# Fitting a minibinder to a DUF2147 protein

A binder that covers nonpolar side chains mixed with exposed backbone must displace water from the former without stranding the latter's hydrogen-bonding groups. That was the problem posed by this site on a DUF2147 domain-containing protein from Alphaproteobacteria.

The target sequence, possibly a single domain, was: MTATARAAFMAMLLVAGARSAAADGALAGDVTGRWATPGVSAIVELSPCAAERSTLCGTIRWLWEAVDDKGRPRLDSRNADATLRSRPLLGLAILSGLKPRQAGGWEGRIYNPEDGQTYRATVSRHATDTLQIEGCVLFVCQKQVWWKASVLAEALR

The starting 66-residue minibinder was: MKKKFQLLDFGRERYSPKIRKALEKADKMLEEQAEKNKARKGLSPEVRAAIRELIKLKRELKKKNR

Folding the sequences together gives this model.
């Protein structure tokens, strides 16, 4: 009686945990995680936005060069909003508002702190270990391939 | 400076020509592997070597500028 109830309770907890992990992988899991930008210059983490959990955000978690030539943190100094210019690049959300596209992948916006501008962006899985990021303004588009951070970390061993 | 639309490169123009060449080589090889063999897991030996060379040069620059 009590042993049977305890076994059922423990099994239910295990099943709930496994179900939660599988559910996360089924919807946003194809693009979430940590991804290295070209040149191994940054790691961006794609995850649900804190302000709107139904969308994805991409946040800078690591920079090869997090400081300038005087040892000061690199800042969002070209932002059009002067009140935001003192925030560090590290921790900045550069991808935002990513929502599923009917044609597949995710669509939202990408902020480039080097020019202070925000562009329309798409994010999709590409090869086994990669994302494709495309940013566009008017008729001009550029693509980047971002690699799973773990794959590049293994290459550095 | 000229400002044509450019996705994030995190200050690539700050690197010496030698490092920029290594960076472009590594990026090109990474993109080519991804396009030509989408099912491959991990990095080919040639791509891995290019990344290690890039990282070696970037590390040497960091030590020099500290």
């Amino acid at each position: 009686m009590t042993a049977t109830a305890r076994a059922a309770f423990m099994a239910m907890l295990l099943v709930a945990g496994a179900r939660s992990a599988a559910a996360d992988g089924a919807l946003a899991g194809d693009v979430t995680g940590r991804w290295a930008t070209p040149g191994v210059s940054a790691i961006v983490e794609l995850s649900p936005c804190a302000a709107e959990r139904s969308t994805l955000c991409g946040t800078i978690r690591w920079l090869w060069e997090a400081v300038d030539d005087k040892g000061r943190p690199r800042l969002d100094s070209r932002n059009a909003d002067a009140t935001l210019r003192s925030r560090p690049l590290l921790g900045l959300a550069i991808l935002s508002g990513l929502k599923p596209r009917q044609a597949g992948g995710w669509e939202g916006r990408i902020y480039n702190p080097e020019d202070g501008q925000t562009y329309r962006a798409t994010v999709s899985r590409h090869a086994t270990d990669t994302l494709q990021i495309e940013g566009c303004v008017l008729f001009v588009c550029q693509k980047q391939v971002w690699w799973k951070a773990s794959v590049l970390a293994e290459a550095l061993r | 400076m000229k400002k044509k639309f450019q996705l994030l490169d995190f200050g690539r123009e700050r690197y010496s020509p030698k490092i920029r060449k290594a960076l472009e080589k590594a990026d090109k090889m990474l993109e080519e592997q991804a396009e030509k063999n989408k099912a491959r897991k991990g990095l080919s030996p040639e791509v891995r070597a290019a990344i290690r060379e890039l990282i070696k040069l970037k590390r040497e620059l960091k030590k020099k500028n500290r």

Every structure and effect on binding here came from computation, not experiment. Each trial changed the best binder so far, called the parent.

## The helices and their connecting loop

Trial 1 made L43R in the connecting loop, where leucine rested against target Trp147 and Val151. Relative to the parent, it was predicted to bind far worse. No reliable pose emerged, probably because a charge suited this nonpolar patch poorly.

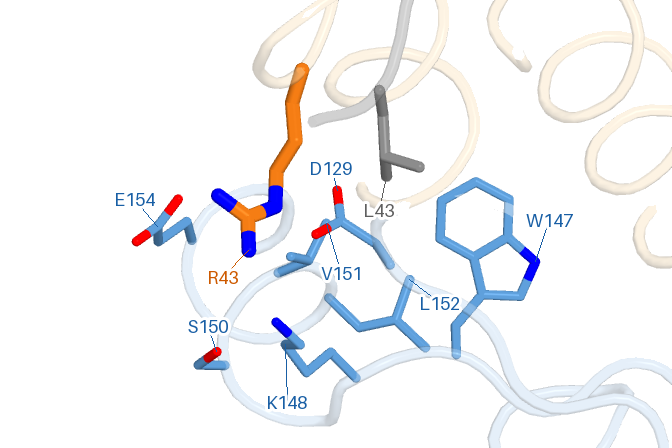
L43R is overlaid on the parent's pose, with the old side chain gray, the new one orange, and target residues, including Trp147 and Val151, blue. Throughout, dashed lines are the polar contacts of just the one model drawn; the text follows the consensus of the predictions, so the two can differ.

Trial 2 made I51M in the second helix, where isoleucine grazed target Val40, Leu152 and Leu156. The model indicated essentially unaltered binding. Methionine only brushed Val40, suggesting that neither side chain contributed much.

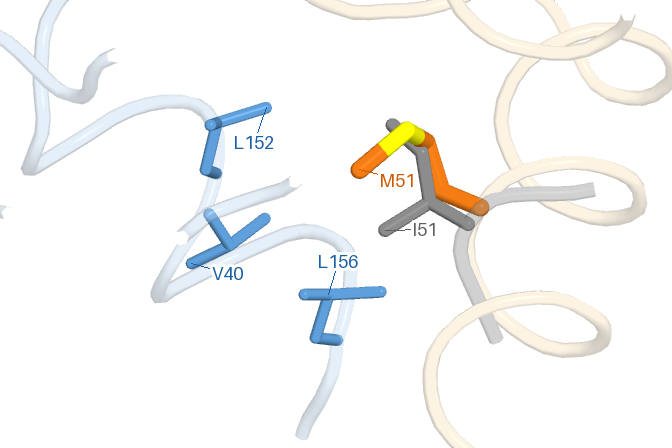
I51M is shown with target Val40, Leu152 and Leu156.

Trial 3 paired E35L, at a first-helix glutamate hydrogen-bonded to target His126, with R40F, at a loop arginine skimming target Thr128 and Asp129. This binder was predicted to underperform the parent. Phenylalanine stayed peripheral, while leucine touched His126 without the hydrogen bond, a plausible cost, though neither change was tested alone.

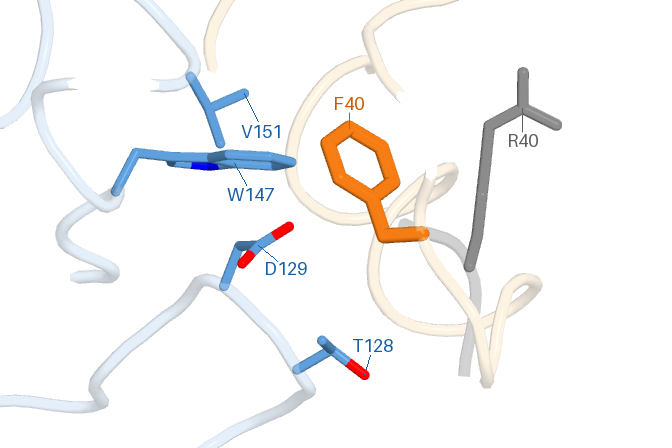
R40F is shown with target Thr128 and Asp129.

Trial 4 combined K38P and G42A in the connecting loop. Lysine had touched target Ala127 and bonded through its backbone to Thr128, while glycine's backbone bonded to target Asp129. Predicted binding was worse than the parent's. Proline kept lysine's contacts, but alanine lost glycine's, and binder Glu35 lost its bond to target His126. Either loss might have mattered.

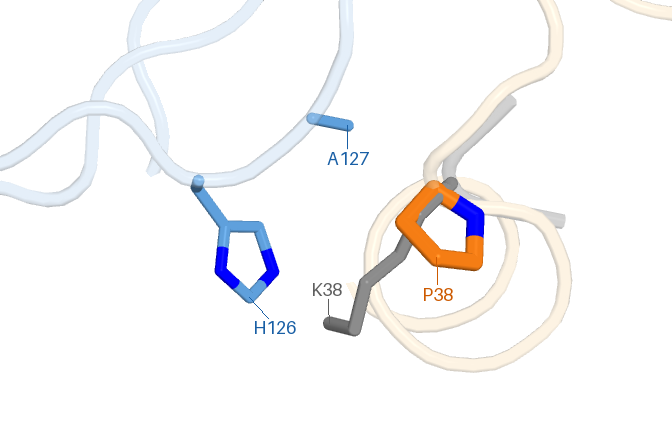
K38P is shown with target His126 and Ala127.

## The N-terminal segment and the helical body

Trial 5 joined L7F, at an N-terminal leucine lying against target Ile110 and Gln142 through Gln144, with L43E, at the leucine on target Trp147 and Val151. The model indicated severely impaired binding and gave no dependable pose. The effect of L7F could not be separated, but the result echoed the earlier charge at binder position 43.

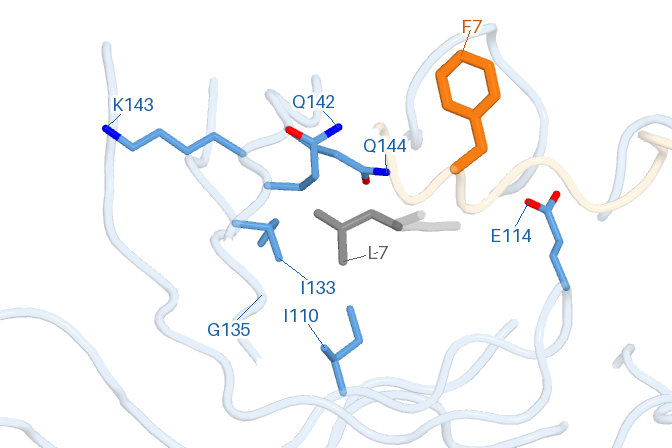
L7F is shown with target Ile110, Gln142, Lys143 and Gln144.

Trial 6 made K38F at the loop lysine beside target Ala127 and Thr128. The variant was expected to trail the parent. Phenylalanine kept the backbone bonds and leaned on target His126, which lost its hydrogen bond to binder Glu35. The added packing apparently did not repay that loss.

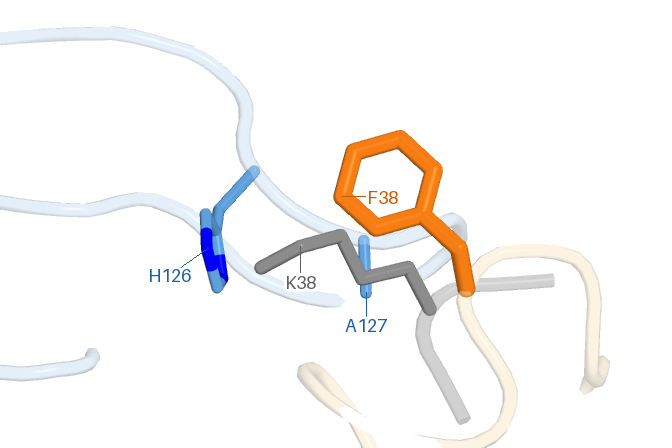
K38F is shown with target His126 and Ala127.

Trial 7 combined L30M and E31P in the first helix, where leucine met target Trp147 and glutamate met target Val145. Predicted binding fell far below the parent's. Methionine retained its contact, proline had no steady partner, and the N-terminal contacts shifted. Proline lacks the amide hydrogen a helix needs, making it the likelier, though unproven, cause.

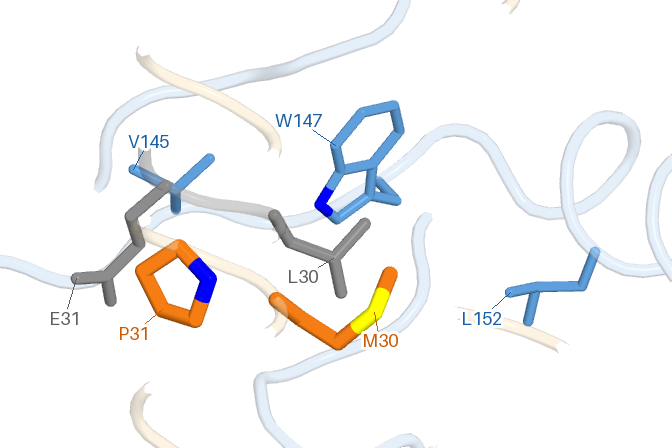
L30M and E31P are shown with target Val145 and Trp147.

Trial 8 paired L8D, at a leucine touching target Ile94, Ile110 and Asn112, with L54V, at a second-helix leucine on target Gly39. Modelled binding was impaired. Aspartate moved to target Pro38 and Ser41, while valine stayed on Gly39. Aspartate may have disfavored the nonpolar surroundings, but either change could have been responsible.

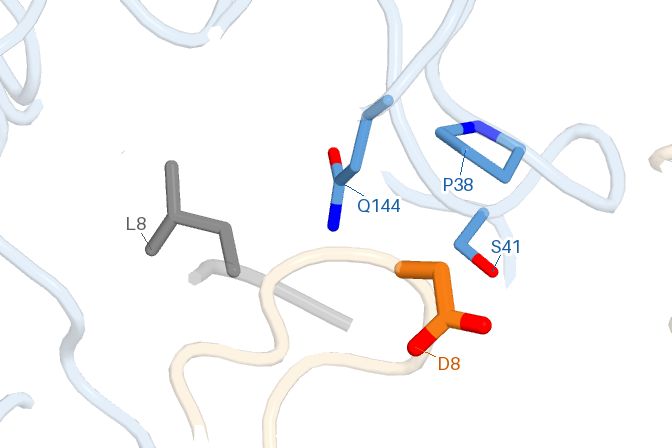
L8D is shown with target Pro38, Ser41 and Gln144, with the parent overlaid on the new pose.

## The helical faces

Trial 9 made E31Q at the glutamate lying on target Val145. This binder was predicted to match the parent. Glutamine preserved the contact, suggesting that a helix-compatible side chain mattered more here than charge.

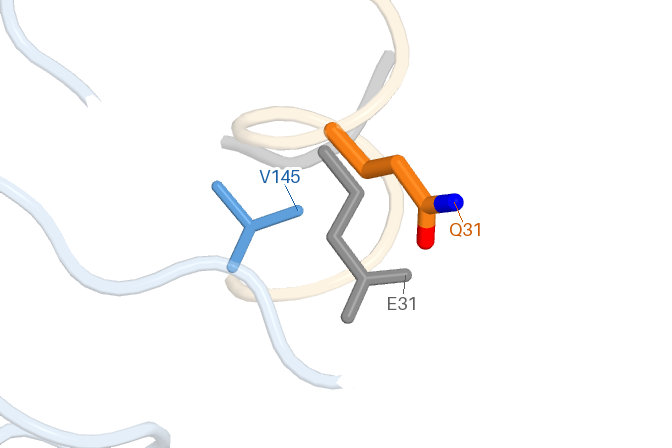
E31Q is shown with target Val145.

Trial 10 made I55F in the second helix, where isoleucine nestled against target Val40, Trp64 and Leu156. It was predicted to bind worse than the parent. Phenylalanine kept those partners, while binder Arg14 lost its salt bridge to target Glu65. The ring may have been too bulky, although the contacts did not establish that.

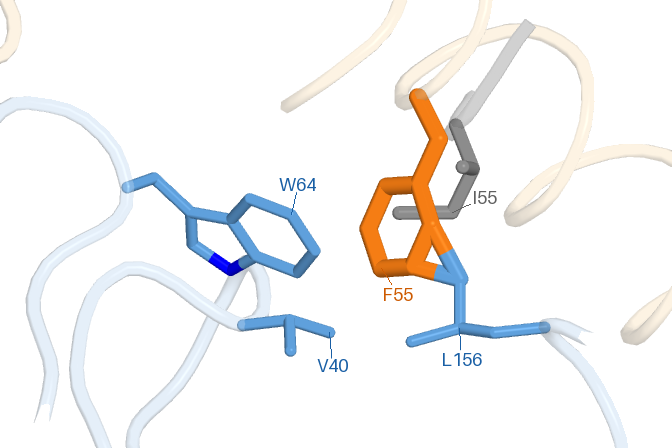
I55F is shown with target Val40, Trp64 and Leu156.

Trial 11 made A34Y at a first-helix alanine lightly touching target His126, Ala127, Thr130 and Trp147. The model reported weaker binding. Tyrosine pressed against target His126 and Val145, but binder Glu31 and Lys38 lost packing and binder Glu35 lost its hydrogen bond. The large ring probably crowded its neighbors.

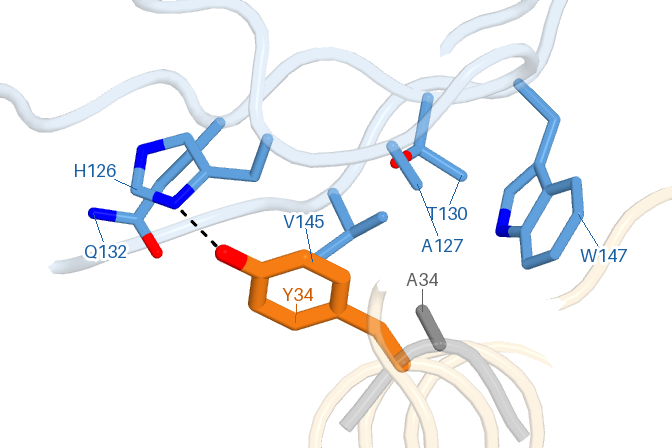
A34Y is shown with target His126, Ala127 and Val145.

Trial 12 made K58L in the second helix, where lysine lay on target Trp64 and hydrogen-bonded to the backbone of Gly39 and Val40. The variant was predicted to underperform the parent. Leucine kept only the tryptophan contact, suggesting that lysine's amino group had usefully satisfied the target's carbonyls.

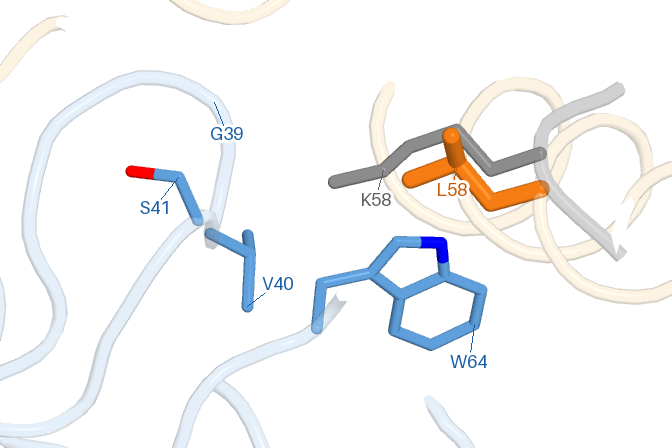
K58L is shown with target Gly39, Val40 and Trp64.

## The N-terminal segment and the second helix

Trial 13 made F5W, where phenylalanine touched target Tyr119, Gly135, Val137, Cys141 and Gln142. Predicted binding was about the same as the parent's. Tryptophan exchanged Val137 and Cys141 for target Ile110, and backbone bonds to Gln142 disappeared. The segment seemed able to resettle around a larger ring.

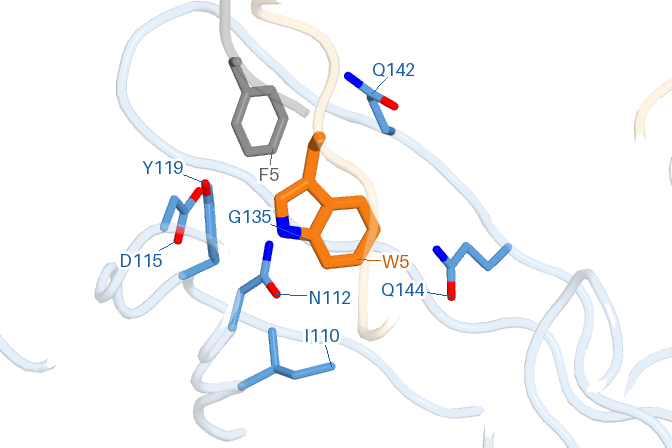
F5W is shown with target Ile110, Tyr119 and Gln142, with the parent overlaid on the new pose.

Trial 14 made R14P at a loop arginine that formed a salt bridge with target Glu65 near target Arg74. Modelled binding was essentially unchanged. Proline made no lasting contact, so lost attraction may have been offset by relief from repulsion.

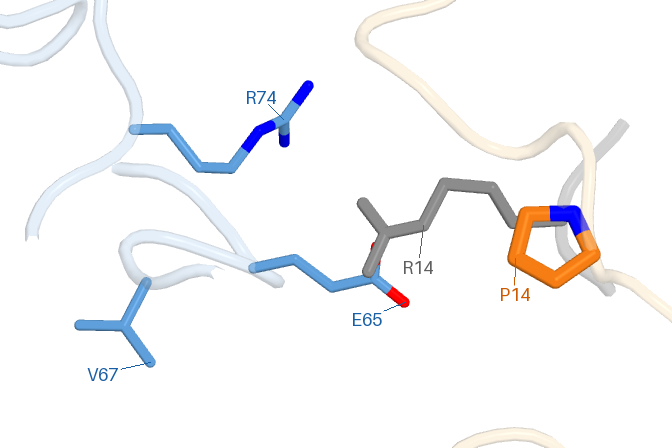
R14P is shown with target Glu65 and Arg74.

Trial 15 made L8K at the leucine against target Ile94, Ile110 and Asn112. The variant was expected to match the parent. Lysine merely grazed target Pro38, Glu114 and Gln144, while binder Phe10 gained contact with target Pro113. Rearrangement perhaps compensated for the missing leucine.

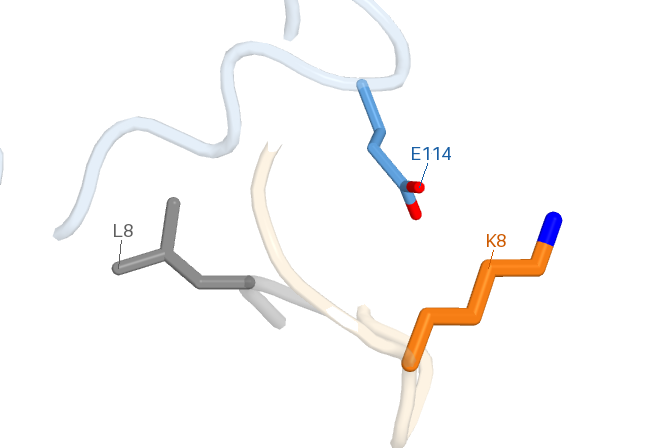
L8K is shown with target Glu114, with the parent overlaid on the new pose.

Trial 16 combined F5Y, at the ring beside target Tyr119 and Gly135, with K58H, at the lysine bonded to target Gly39 and Val40. Predicted binding was worse than the parent's. Tyrosine gained a hydrogen bond to the Gly135 backbone, but histidine kept only its contact with target Trp64. As with K58L, the lost bonds offered an explanation, though F5Y might have contributed.

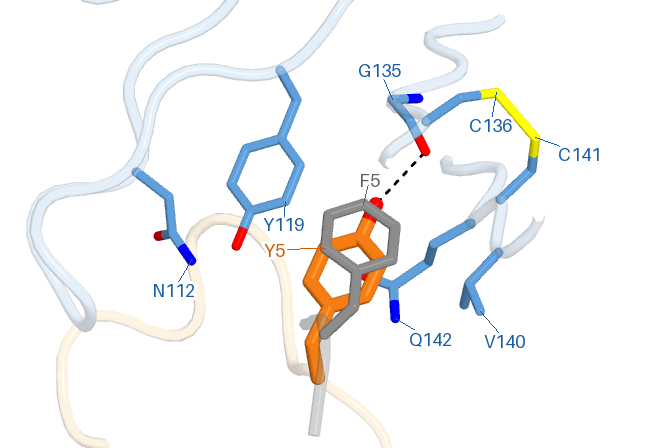
F5Y is shown with target Tyr119, Gly135 and Gln142.

Trial 17 paired I55V, at the isoleucine against target Val40, Trp64 and Leu156, with K62R, at a second-helix lysine that lay on Trp64 and bonded to its backbone. The model indicated improved binding, and both changes entered the parent. Valine still met Val40 and Trp64, and arginine retained lysine's interactions. A smaller side chain or a broader hydrogen-bond donor may have fitted better, but the contacts did not settle which.

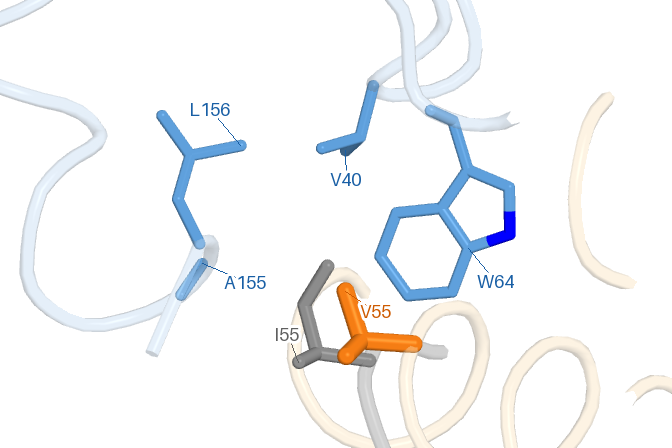
I55V is shown with target Val40, Trp64 and Leu156.

Trial 18 made G11M at a loop glycine that only brushed target Glu114 in the new parent. The variant was predicted to outbind that parent and replaced it. Methionine lay against target Glu65, binder Leu7 gained target Ile94 and Asn112, and binder Leu8 took over target Ala42 from binder Phe10. The gain may have come from methionine's added surface or from this repacking.

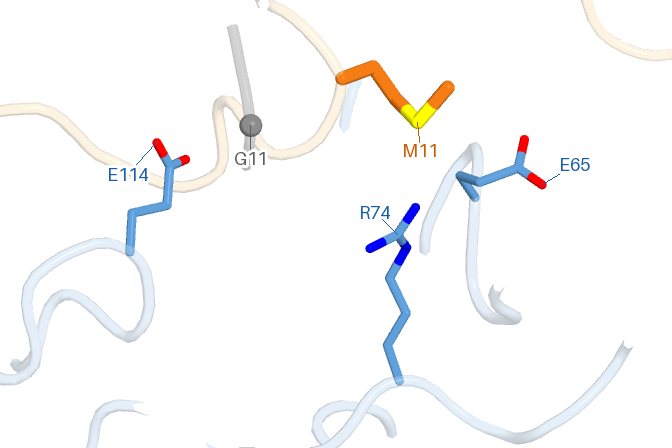
G11M is shown with target Glu65, Arg74 and Glu114.

Trial 19 combined L23E, at a first-helix leucine on target Gly39, with I51V, at the isoleucine now against target Leu152. Predicted binding was about the same, so the parent was retained. Glutamate kept the Gly39 contact and valine met target Leu156 instead, suggesting some tolerance at both positions.

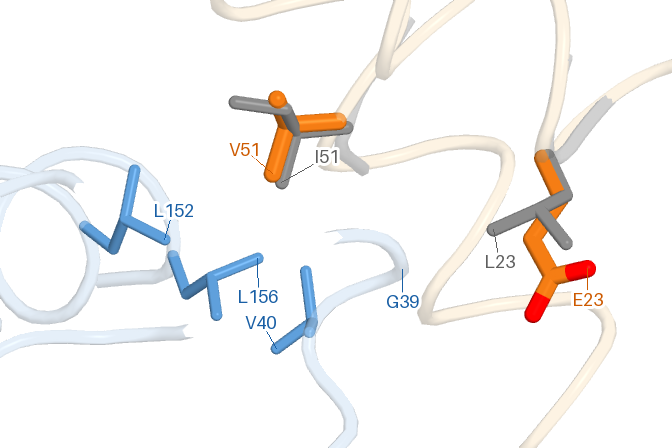
I51V and L23E are shown with target Gly39, Leu152 and Leu156.

## The whole interface

The best design carried G11M, I55V and K62R, had a confidently modelled interface, and was predicted to bind far better than the start.

Its sequence was: MKKKFQLLDFMRERYSPKIRKALEKADKMLEEQAEKNKARKGLSPEVRAAIRELVKLKRELRKKNR

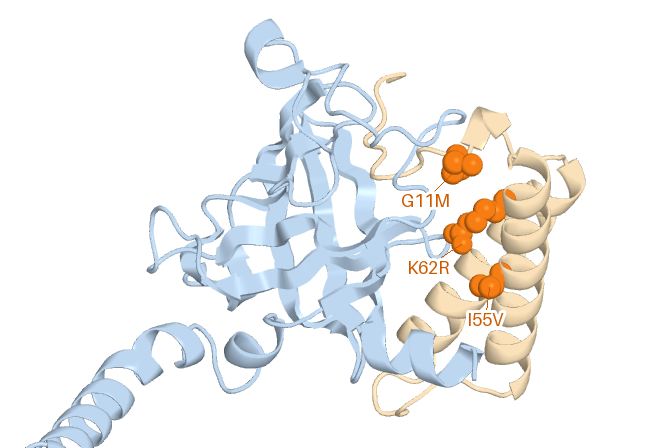
The whole complex is shown with the target pale blue, the binder pale orange, and the G11M, I55V and K62R side chains as orange spheres.

The predictions favored nonpolar packing flanked by hydrogen bonds. Binder Leu43 covered target Trp147 and Val151, binder Glu35 bonded to target His126, the connecting loop's backbone engaged target Thr128 and Asp129, and binder Lys58 supplied a donor for the target backbone at Gly39. Around target Trp64, they favored a compact binder Val55 together with Arg62. The binder's N-terminal segment benefited from Met11 and tolerated either phenylalanine or tryptophan at position 5.

The predictions argued against charge at binder position 43, large rings at 34, 38 or 55, and giving up lysine at 58. Less certainly, because the changes came in pairs, they also disfavored proline at 31 and a nonpolar side chain at 35.